The target was mammalian ependymin-related protein 1 from Mollusca, possibly a single domain of it: MKIVIIVLAMATVAWAQLPSPCITPLEMTFRANQYNHEDDIFNRYFIAYDAINKRQAIFEEENVIIPGRQFHEFLILNNENVMYDYNLKTKTCTKSIPRPWRNFAIPPNATFENEFSIGGPSEMVYAQEWSDRIPFRQREMWLGVFSLKDCYPIREVVIANSNITQTITTNFYDIVQGITNPDDFIPPTECLNAEWAKPSRYFY

The starting nanobody, numbered sequentially along its chain, was: QLQLVESGGGLVQAGGSMRLSCAASRNVYVDEVGWHRQAPGKQRELVAKIIIEYPEYADSVKGRFTISRDNTKNTVYLQMNSLKVEDTAVYYCAADDLSHSRLYWGQGTQVTVSS

Predicted starting complex, target first:
């Protein structure tokens, strides 16, 4: 007399899922500050970022901790293969070829590090931390902190290594969704006759 | 097109305080935003201006008035303390888009200081 009760319990394996890299916004307007640790340079920025049309308007206040700081507009128009550098004090403009466009994004191979809150118990933002690590390396090359629900940038650290000679910390704030002033992408009038110059600076 | 809307004006007694607001239709952090005033029978004069984080003031208001901003609200403020009768004027907000040489004006708000 037989018994074959094969109860194949299909074990639904509930995988403990690590989060995937969230997708950063394609259009945003924000302020930032940036510190170059090796050169001891502190900059402030106002940025209109439009990855849909592959353009950025970057208003730079260079080295704000010393007198006589510079104020520049860098206008990057990748679909037109041009970058303008406009000095707002001298009203002088040069143009150059921008680097290939890259979306500001969490690298696809980034490692999830943690979730946490920023701020105090009554005023907090939930955030996620990512790193671009290579196994068996002694330190990270990139660290990024983003808002948890909508993936807006909070902090980025690019760490000096054999390919990048400078460690740079960037803090992001006053973020607004989308492009608040489309005229930010219109070149200053003085740029109509801008001369070609070798790039003095690149932005990614 | 940039639109500027002033508010906060009214009647105040001498020695009092008042705060004016200039709400912009977009972020004006990189624009030169200022307050001008025009008393009856007088020319319009600059009171205060700000670009980025750098305020400047007319001599007649230094130490009494403070210009400030809230970039999350696209709003520039003029805090007016120790008001005098001679501060009575229509106060106008102005923004200068320095990259494109475009000057925008609000419609003004009346400030009246009574003795």
């Amino acid at each position: 007399m037989k018994i074959v009760i094969i109860v194949l319990a299909m074990a639904t394996v509930a995988w403990a899922q690590l989060p995937s890299p969230c997708i950063t916004p394609l259009e945003m307007t924000f302020r930032a500050n940036q510190y170059n640790h090796e050169d001891d340079i502190f900059n402030r920025y106002f940025i209109a970022y439009d990855a849909i049309n592959k353009r950025q308007a970057i208003f730079e206040e260079e080295n704000v901790i010393i007198p006589g700081r510079q104020f520049h507009e860098f206008l990057i128009l990748n679909n037109e293969n041009v970058m303008y550098d406009y000095n707002l004090k001298t009203k002088t403009c040069t143009k150059s070829i921008p680097r290939p466009w890259r979306n500001f994004a969490i690298p696809p191979n980034a490692t999830f590090e943690n979730e946490f809150s920023i701020g105090g118990p009554s005023e907090m933002v939930y955030a996620q931390e990512w790193s671009d690590r290579i196994p068996f390396r002694q330190r990270e090359m990139w660290l990024g902190v983003f808002s948890l629900k909508d993936c807006y940038p909070i902090r980025e650290v690019v760490i000096a290594n054999s390919n990048i000679t400078q460690t740079i910390t960037t803090n992001f704030y006053d973020i607004v969704q989308g492009i608040t002033n489309p005229d930010d992408f219109i070149p200053p009038t003085e740029c109509l006759n801008a001369e070609w110059a070798k790039p003095s600076r690149y932005f990614y | 097109q940039l639109q500027l809307v002033e508010s906060g004006g009214g009647l105040v007694q001498a020695g009092g305080s008042m705060r004016l607001s200039c709400a912009a239709s977009r972020n004006v952090y990189v624009d030169e935003v200022g307050w001008h005033r025009q008393a009856p029978g007088k020319q319009r004069e600059l009171v205060a201006k700000i670009i980025i984080e750098y305020p400047e003031y007319a001599d007649s208001v230094k130490g009494r008035f403070t210009i400030s901003r809230d970039n999350t609200k696209n709003t520039v403020y003029l805090q007016m303390n120790s008001l005098k009768v001679e501060d009575t004027a229509v106060y106008y907000c102005a923004a200068d888009d320095l990259s494109h040489s475009r000057l925008y004006w609000g419609q003004g708000t009346q400030v009246t200081v009574s003795s």

Every structure and binding outcome described here was predicted by computer, not measured.

## Candidate 1: H100E

H100E, in CDR3, came out behind the starting design in the prediction. His100 had rested against the target's Ile186 and hydrogen-bonded to its backbone, whereas the glutamate variant could not be placed reliably. A charged glutamate cannot donate a hydrogen bond, which may explain the setback. The start remained the working design.

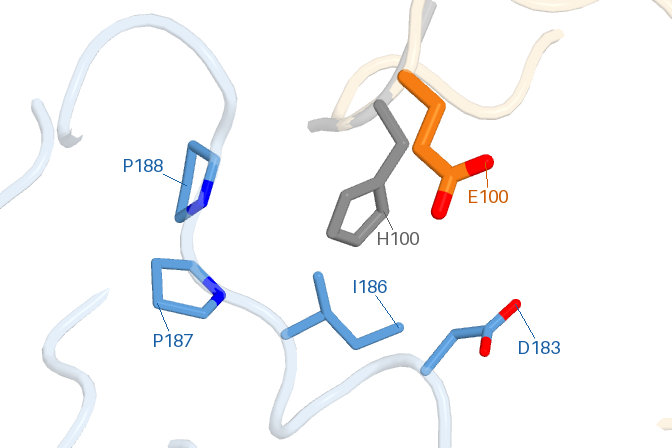
H100E is laid onto the earlier pose, with the old side chain gray, the new one orange, and target residues Asp183, Ile186, Pro187 and Pro188 blue. Here and below, any dashes link polar atoms that lie close in one sampled model; a bond that most other predictions lack is treated as absent in the text.

## Candidate 2: Y29M and Y54V

Together, Y29M and Y54V fell behind in the prediction and were dropped. In CDR1, Tyr29 had hydrogen-bonded to the target's Arg31 and leaned on Phe46. In CDR2, Tyr54 had hydrogen-bonded to the target's Glu61 and Arg69. No dependable pose emerged for the variant. Losing the hydroxyl groups plausibly hurt, but neither edit could be blamed alone.

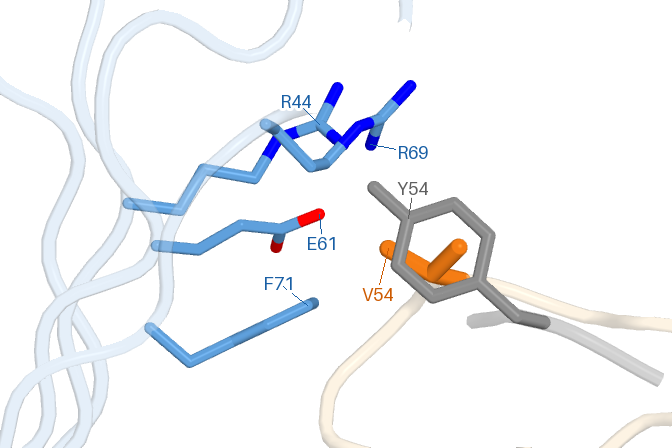
Y54V is shown with target residues Arg44, Glu61, Arg69 and Phe71.

## Candidate 3: E53D and R102G

The prediction put E53D with R102G behind the working design, which stayed unchanged. The binder's Glu53 had formed salt bridges with the target's Arg31 and Arg44, and its Arg102 with the target's Asp183. Shortening one side chain and removing the other may have disrupted these pairings, though the new pose was too uncertain to tell.

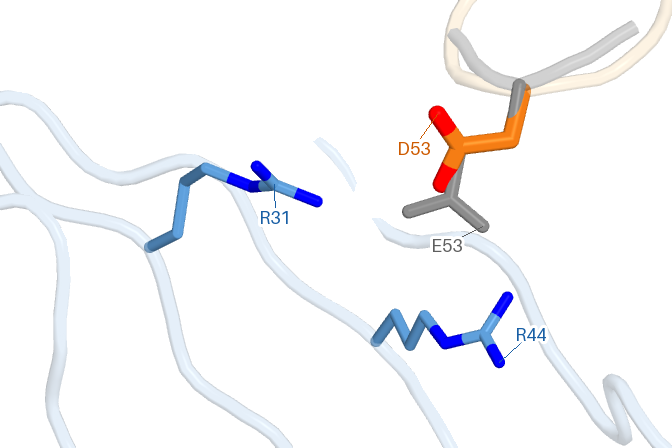
E53D appears beside target residues Arg31 and Arg44.

## Candidate 4: S101H

S101H came out far ahead in the prediction and entered the working design. Ser101, in CDR3, had made no consistent contact with the target. Histidine lay against Thr189 and Glu190 in a target helix and hydrogen-bonded to Glu190. Its larger polar side chain apparently reached a surface that serine had left unused.

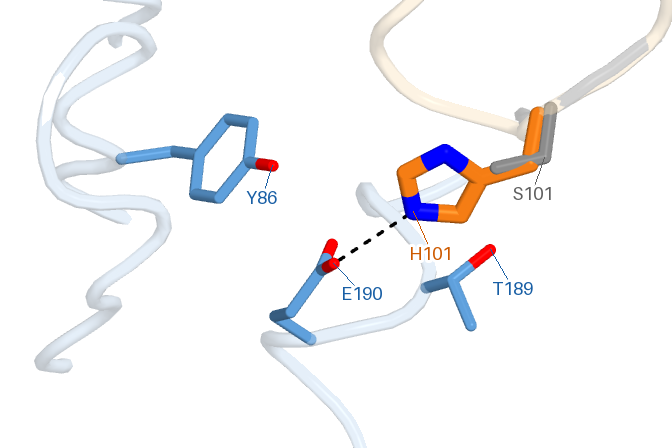
S101H is shown with target residues Tyr86, Thr189 and Glu190.

## Candidate 5: I52M

With I52M, in CDR2, the design moved ahead in the prediction, and the edit was kept. Ile52 had touched the target's Glu61 and Phe71, while methionine settled against strand residues Tyr45, Phe59, Glu60 and Glu61. A longer, flexible chain without isoleucine's branch near the backbone probably fitted further into this partly aromatic patch.

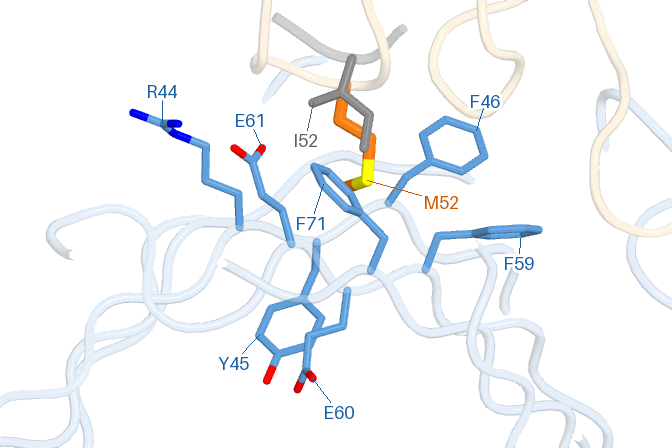
I52M is drawn among target residues including Tyr45, Phe59, Glu60, Glu61 and Phe71.

## Candidate 6: H101N

H101N finished about level in the prediction, so histidine stayed. In the working design, His101 contacted the target's Lys91, Thr189 and Glu190, with a hydrogen bond to Glu190. Asparagine gave up the packing but hydrogen-bonded to both Lys91 and Glu190, perhaps an even trade.

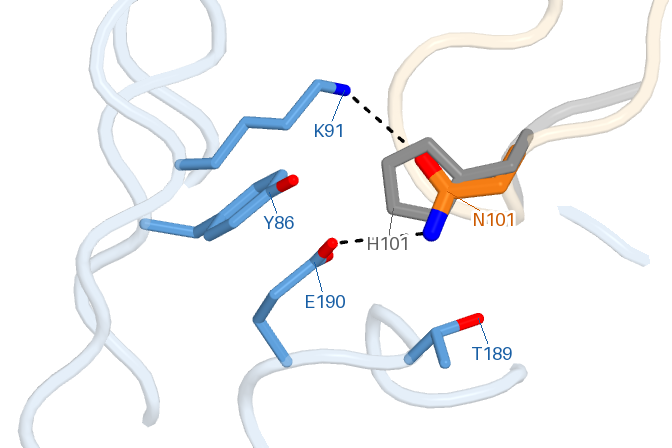
H101N appears with target residues Tyr86, Lys91, Thr189 and Glu190.

## Candidate 7: I51L and Y54S

The CDR2 pair I51L and Y54S came out ahead in the prediction, and both edits were carried forward. Leu51 lay against the target's Phe71, as isoleucine had. Tyr54 by now only rested on the target's Arg69 and Phe71, whereas serine hydrogen-bonded to Glu61 and Arg69 while still touching Phe71. The backbone of the binder's Leu98 also gained a hydrogen bond to the target's Tyr86.

A compact hydroxyl side chain may suit these charged neighbours, offering bonds that the earlier valine could not. However, neither edit was tested alone.

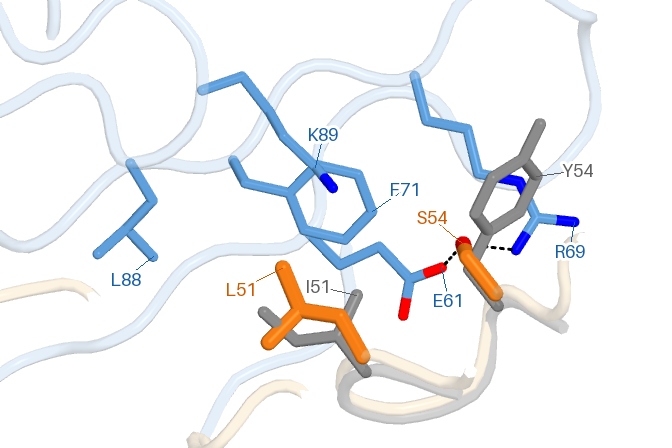
Y54S and I51L are shown with target residues Glu61, Arg69, Phe71, Leu88 and Lys89.

## Candidate 8: M52V

M52V landed far behind in the prediction and was discarded. Valine touched the target's Glu61 and Phe71, much like isoleucine, and lost methionine's contacts with Tyr45, Phe59 and Glu60. The binder's Leu98 also lost its bond to the target's Tyr86, although its Arg26 gained contact with the target's Asn181. A short, branched side chain seemed unable to fill the site.

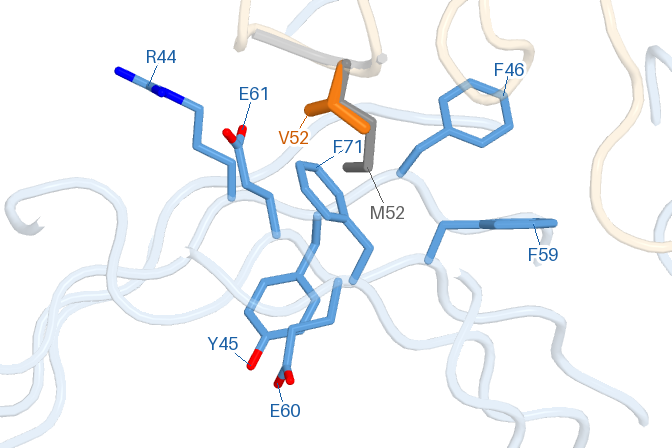
M52V is drawn with target residues including Tyr45, Phe59, Glu60, Glu61 and Phe71.

## Candidate 9: V30T

The prediction placed V30T roughly even with the working design, which kept valine. Both side chains sat against the target's Phe46 and Phe59. Since threonine and valine have similar outlines, shape may have mattered more than polarity at this CDR1 position.

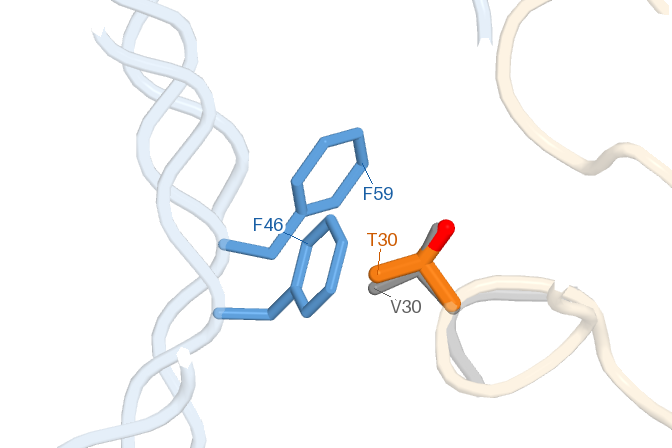
V30T appears beside target residues Phe46 and Phe59.

## Candidate 10: M52Y

M52Y came out far behind in the prediction, and methionine was retained. Tyrosine contacted the target's Phe59, Glu60, Glu61 and Phe71 but missed Tyr45. Among other shifts, the binder's Glu53 lost a backbone hydrogen bond to the target's Glu61, and its Glu32 lost a salt bridge to the target's Lys89. The ring or its hydroxyl may have been hard to accommodate without disturbing the neighbouring contacts.

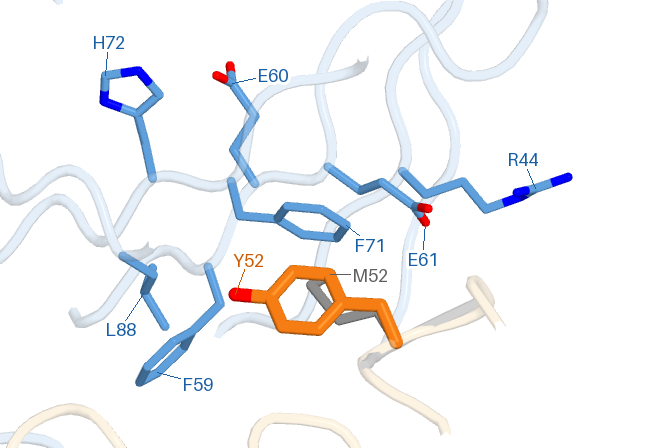
M52Y is shown among target residues including Phe59, Glu60, Glu61 and Phe71.

## Candidate 11: M52F

M52F ran about level with the working design in the prediction and was not adopted. Phenylalanine preserved methionine's target contacts, including Tyr45, and added Arg44 and Phe71 without a clear benefit. A ring was therefore tolerated, which pointed to the hydroxyl as tyrosine's likely problem.

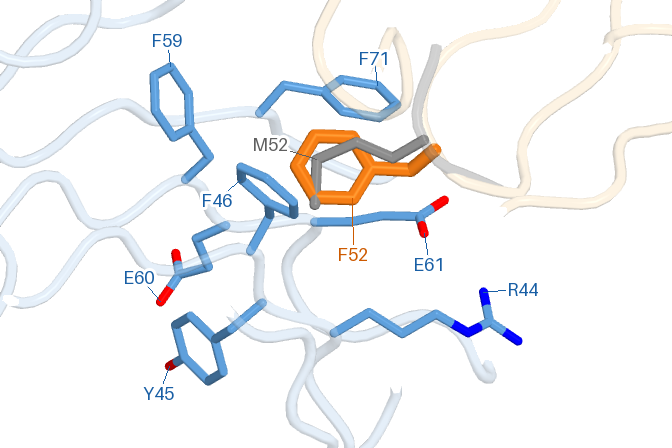
M52F appears with target residues including Arg44, Tyr45, Phe59 and Phe71.

## Candidate 12: Y29R and S99R

Combining Y29R with S99R left the candidate far behind in the prediction, and neither was kept. Arg29 retained tyrosine's contacts with the target's Arg31 and Phe46 but brought a positive charge close to Arg31. In CDR3, Arg99 replaced serine's hydrogen bond to the target's Glu73 with a salt bridge and bonded to the target backbone at Asp183, Asp184 and Ile186. Meanwhile, the binder's His100 lost its own bond to Ile186.

Charge repulsion, the lost His100 bond or both may have outweighed the added contacts.

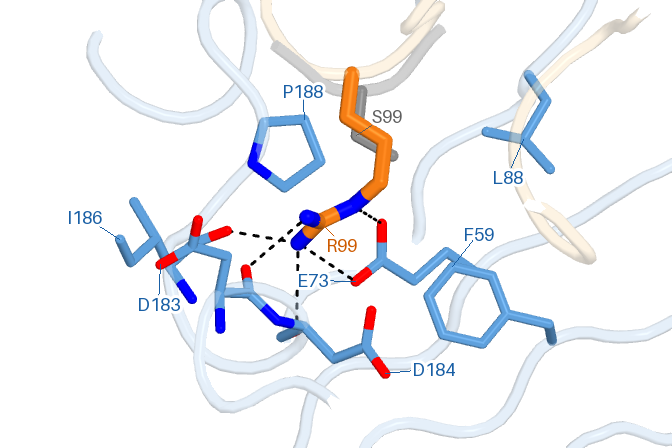
S99R is drawn with target residues including Glu73, Asp183, Asp184 and Ile186.

## Candidate 13: M52F and E56D

M52F with E56D came out neither clearly ahead nor behind in the prediction, leaving the working design as it was. Phe52 made the same contacts as it had alone. The binder's Glu56 had only grazed the target's Lys89, and aspartate made no lasting contact, suggesting that position 56 contributed little.

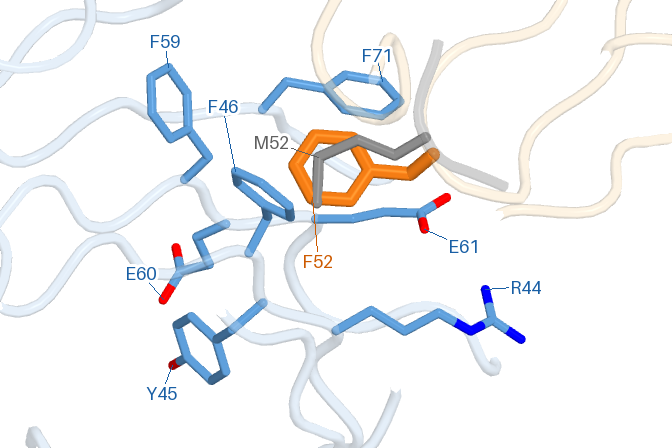
M52F is shown beside target residues including Tyr45, Phe59, Glu60 and Glu61.

## Candidate 14: Y29H and M52G

In the prediction, Y29H with M52G fell far behind, and the pair was set aside. His29 still lay against the target's Arg31 and Phe46, but Gly52 merely brushed Glu61, giving up the rest of methionine's patch. The binder's Glu32 and Leu98 lost their respective bonds to the target's Lys89 and Tyr86. Emptying position 52 was the likelier cause, given the valine result, though Y29H could have contributed.

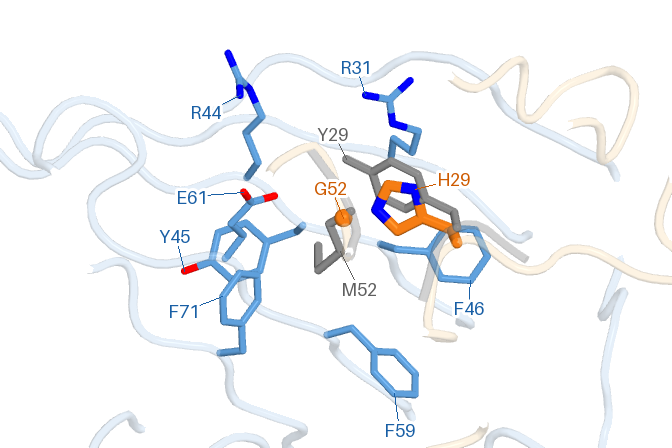
M52G and Y29H appear with target residues including Arg31, Tyr45, Phe46, Phe59 and Glu61.

## Candidate 15: E53D

On its own, E53D was about even in the prediction, so glutamate stayed. Aspartate kept the salt bridge to the target's Arg31 and added one to Arg44, but sat near the like charge of Glu61. The binder's Leu98 also lost its bond to the target's Tyr86. These effects may have cancelled. The result cast suspicion on R102G in candidate 3, although the working design had changed since then.

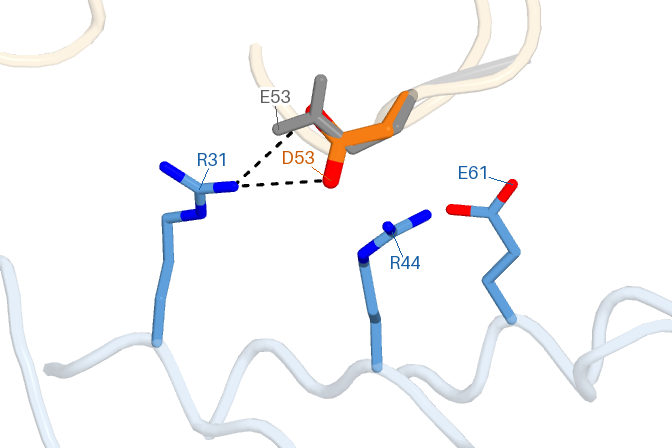
E53D is shown with target residues Arg31, Arg44 and Glu61.

## The resulting design

Candidate 7 was the best overall, carrying I51L, I52M, Y54S and S101H. It came out far ahead of the start in the prediction, with a confidently modelled interface.

Its sequence was: QLQLVESGGGLVQAGGSMRLSCAASRNVYVDEVGWHRQAPGKQRELVAKILMESPEYADSVKGRFTISRDNTKNTVYLQMNSLKVEDTAVYYCAADDLSHHRLYWGQGTQVTVSS

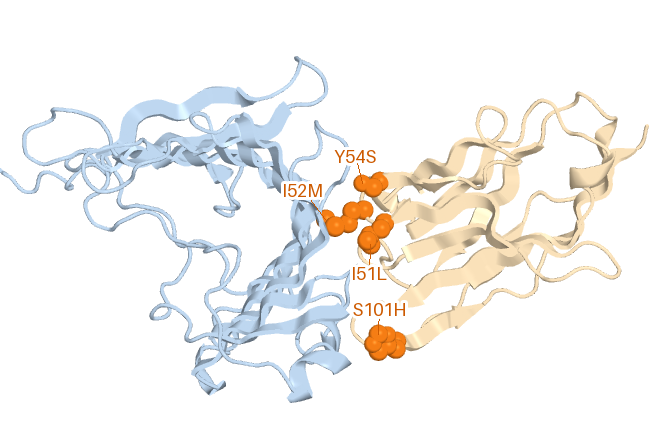
The final complex shows the target in pale blue and the binder in pale orange, with the side chains changed by I51L, I52M, Y54S and S101H as orange spheres.

## What the predictions favored

At binder position 52, the predictions favored a hydrophobic side chain able to reach the target's Tyr45, either methionine or phenylalanine. At 101, they favored a polar one able to bond to the target's Glu190, either histidine or asparagine. Leu51 and Ser54 were favored as a pair, both against the target's Phe71, with serine bonding to Glu61 and Arg69. Position 53 accepted either acidic residue beside the target's Arg31 and Arg44, and position 30 accepted valine or threonine against the target's Phe46 and Phe59.

The predictions argued against isoleucine, valine, tyrosine and probably glycine at 52, and against trading His100, bonded to the target backbone, for glutamate. Paired edits suggested, less firmly, keeping the binder's Tyr29, Ser99 and Arg102, and avoiding a positive charge beside the target's Arg31.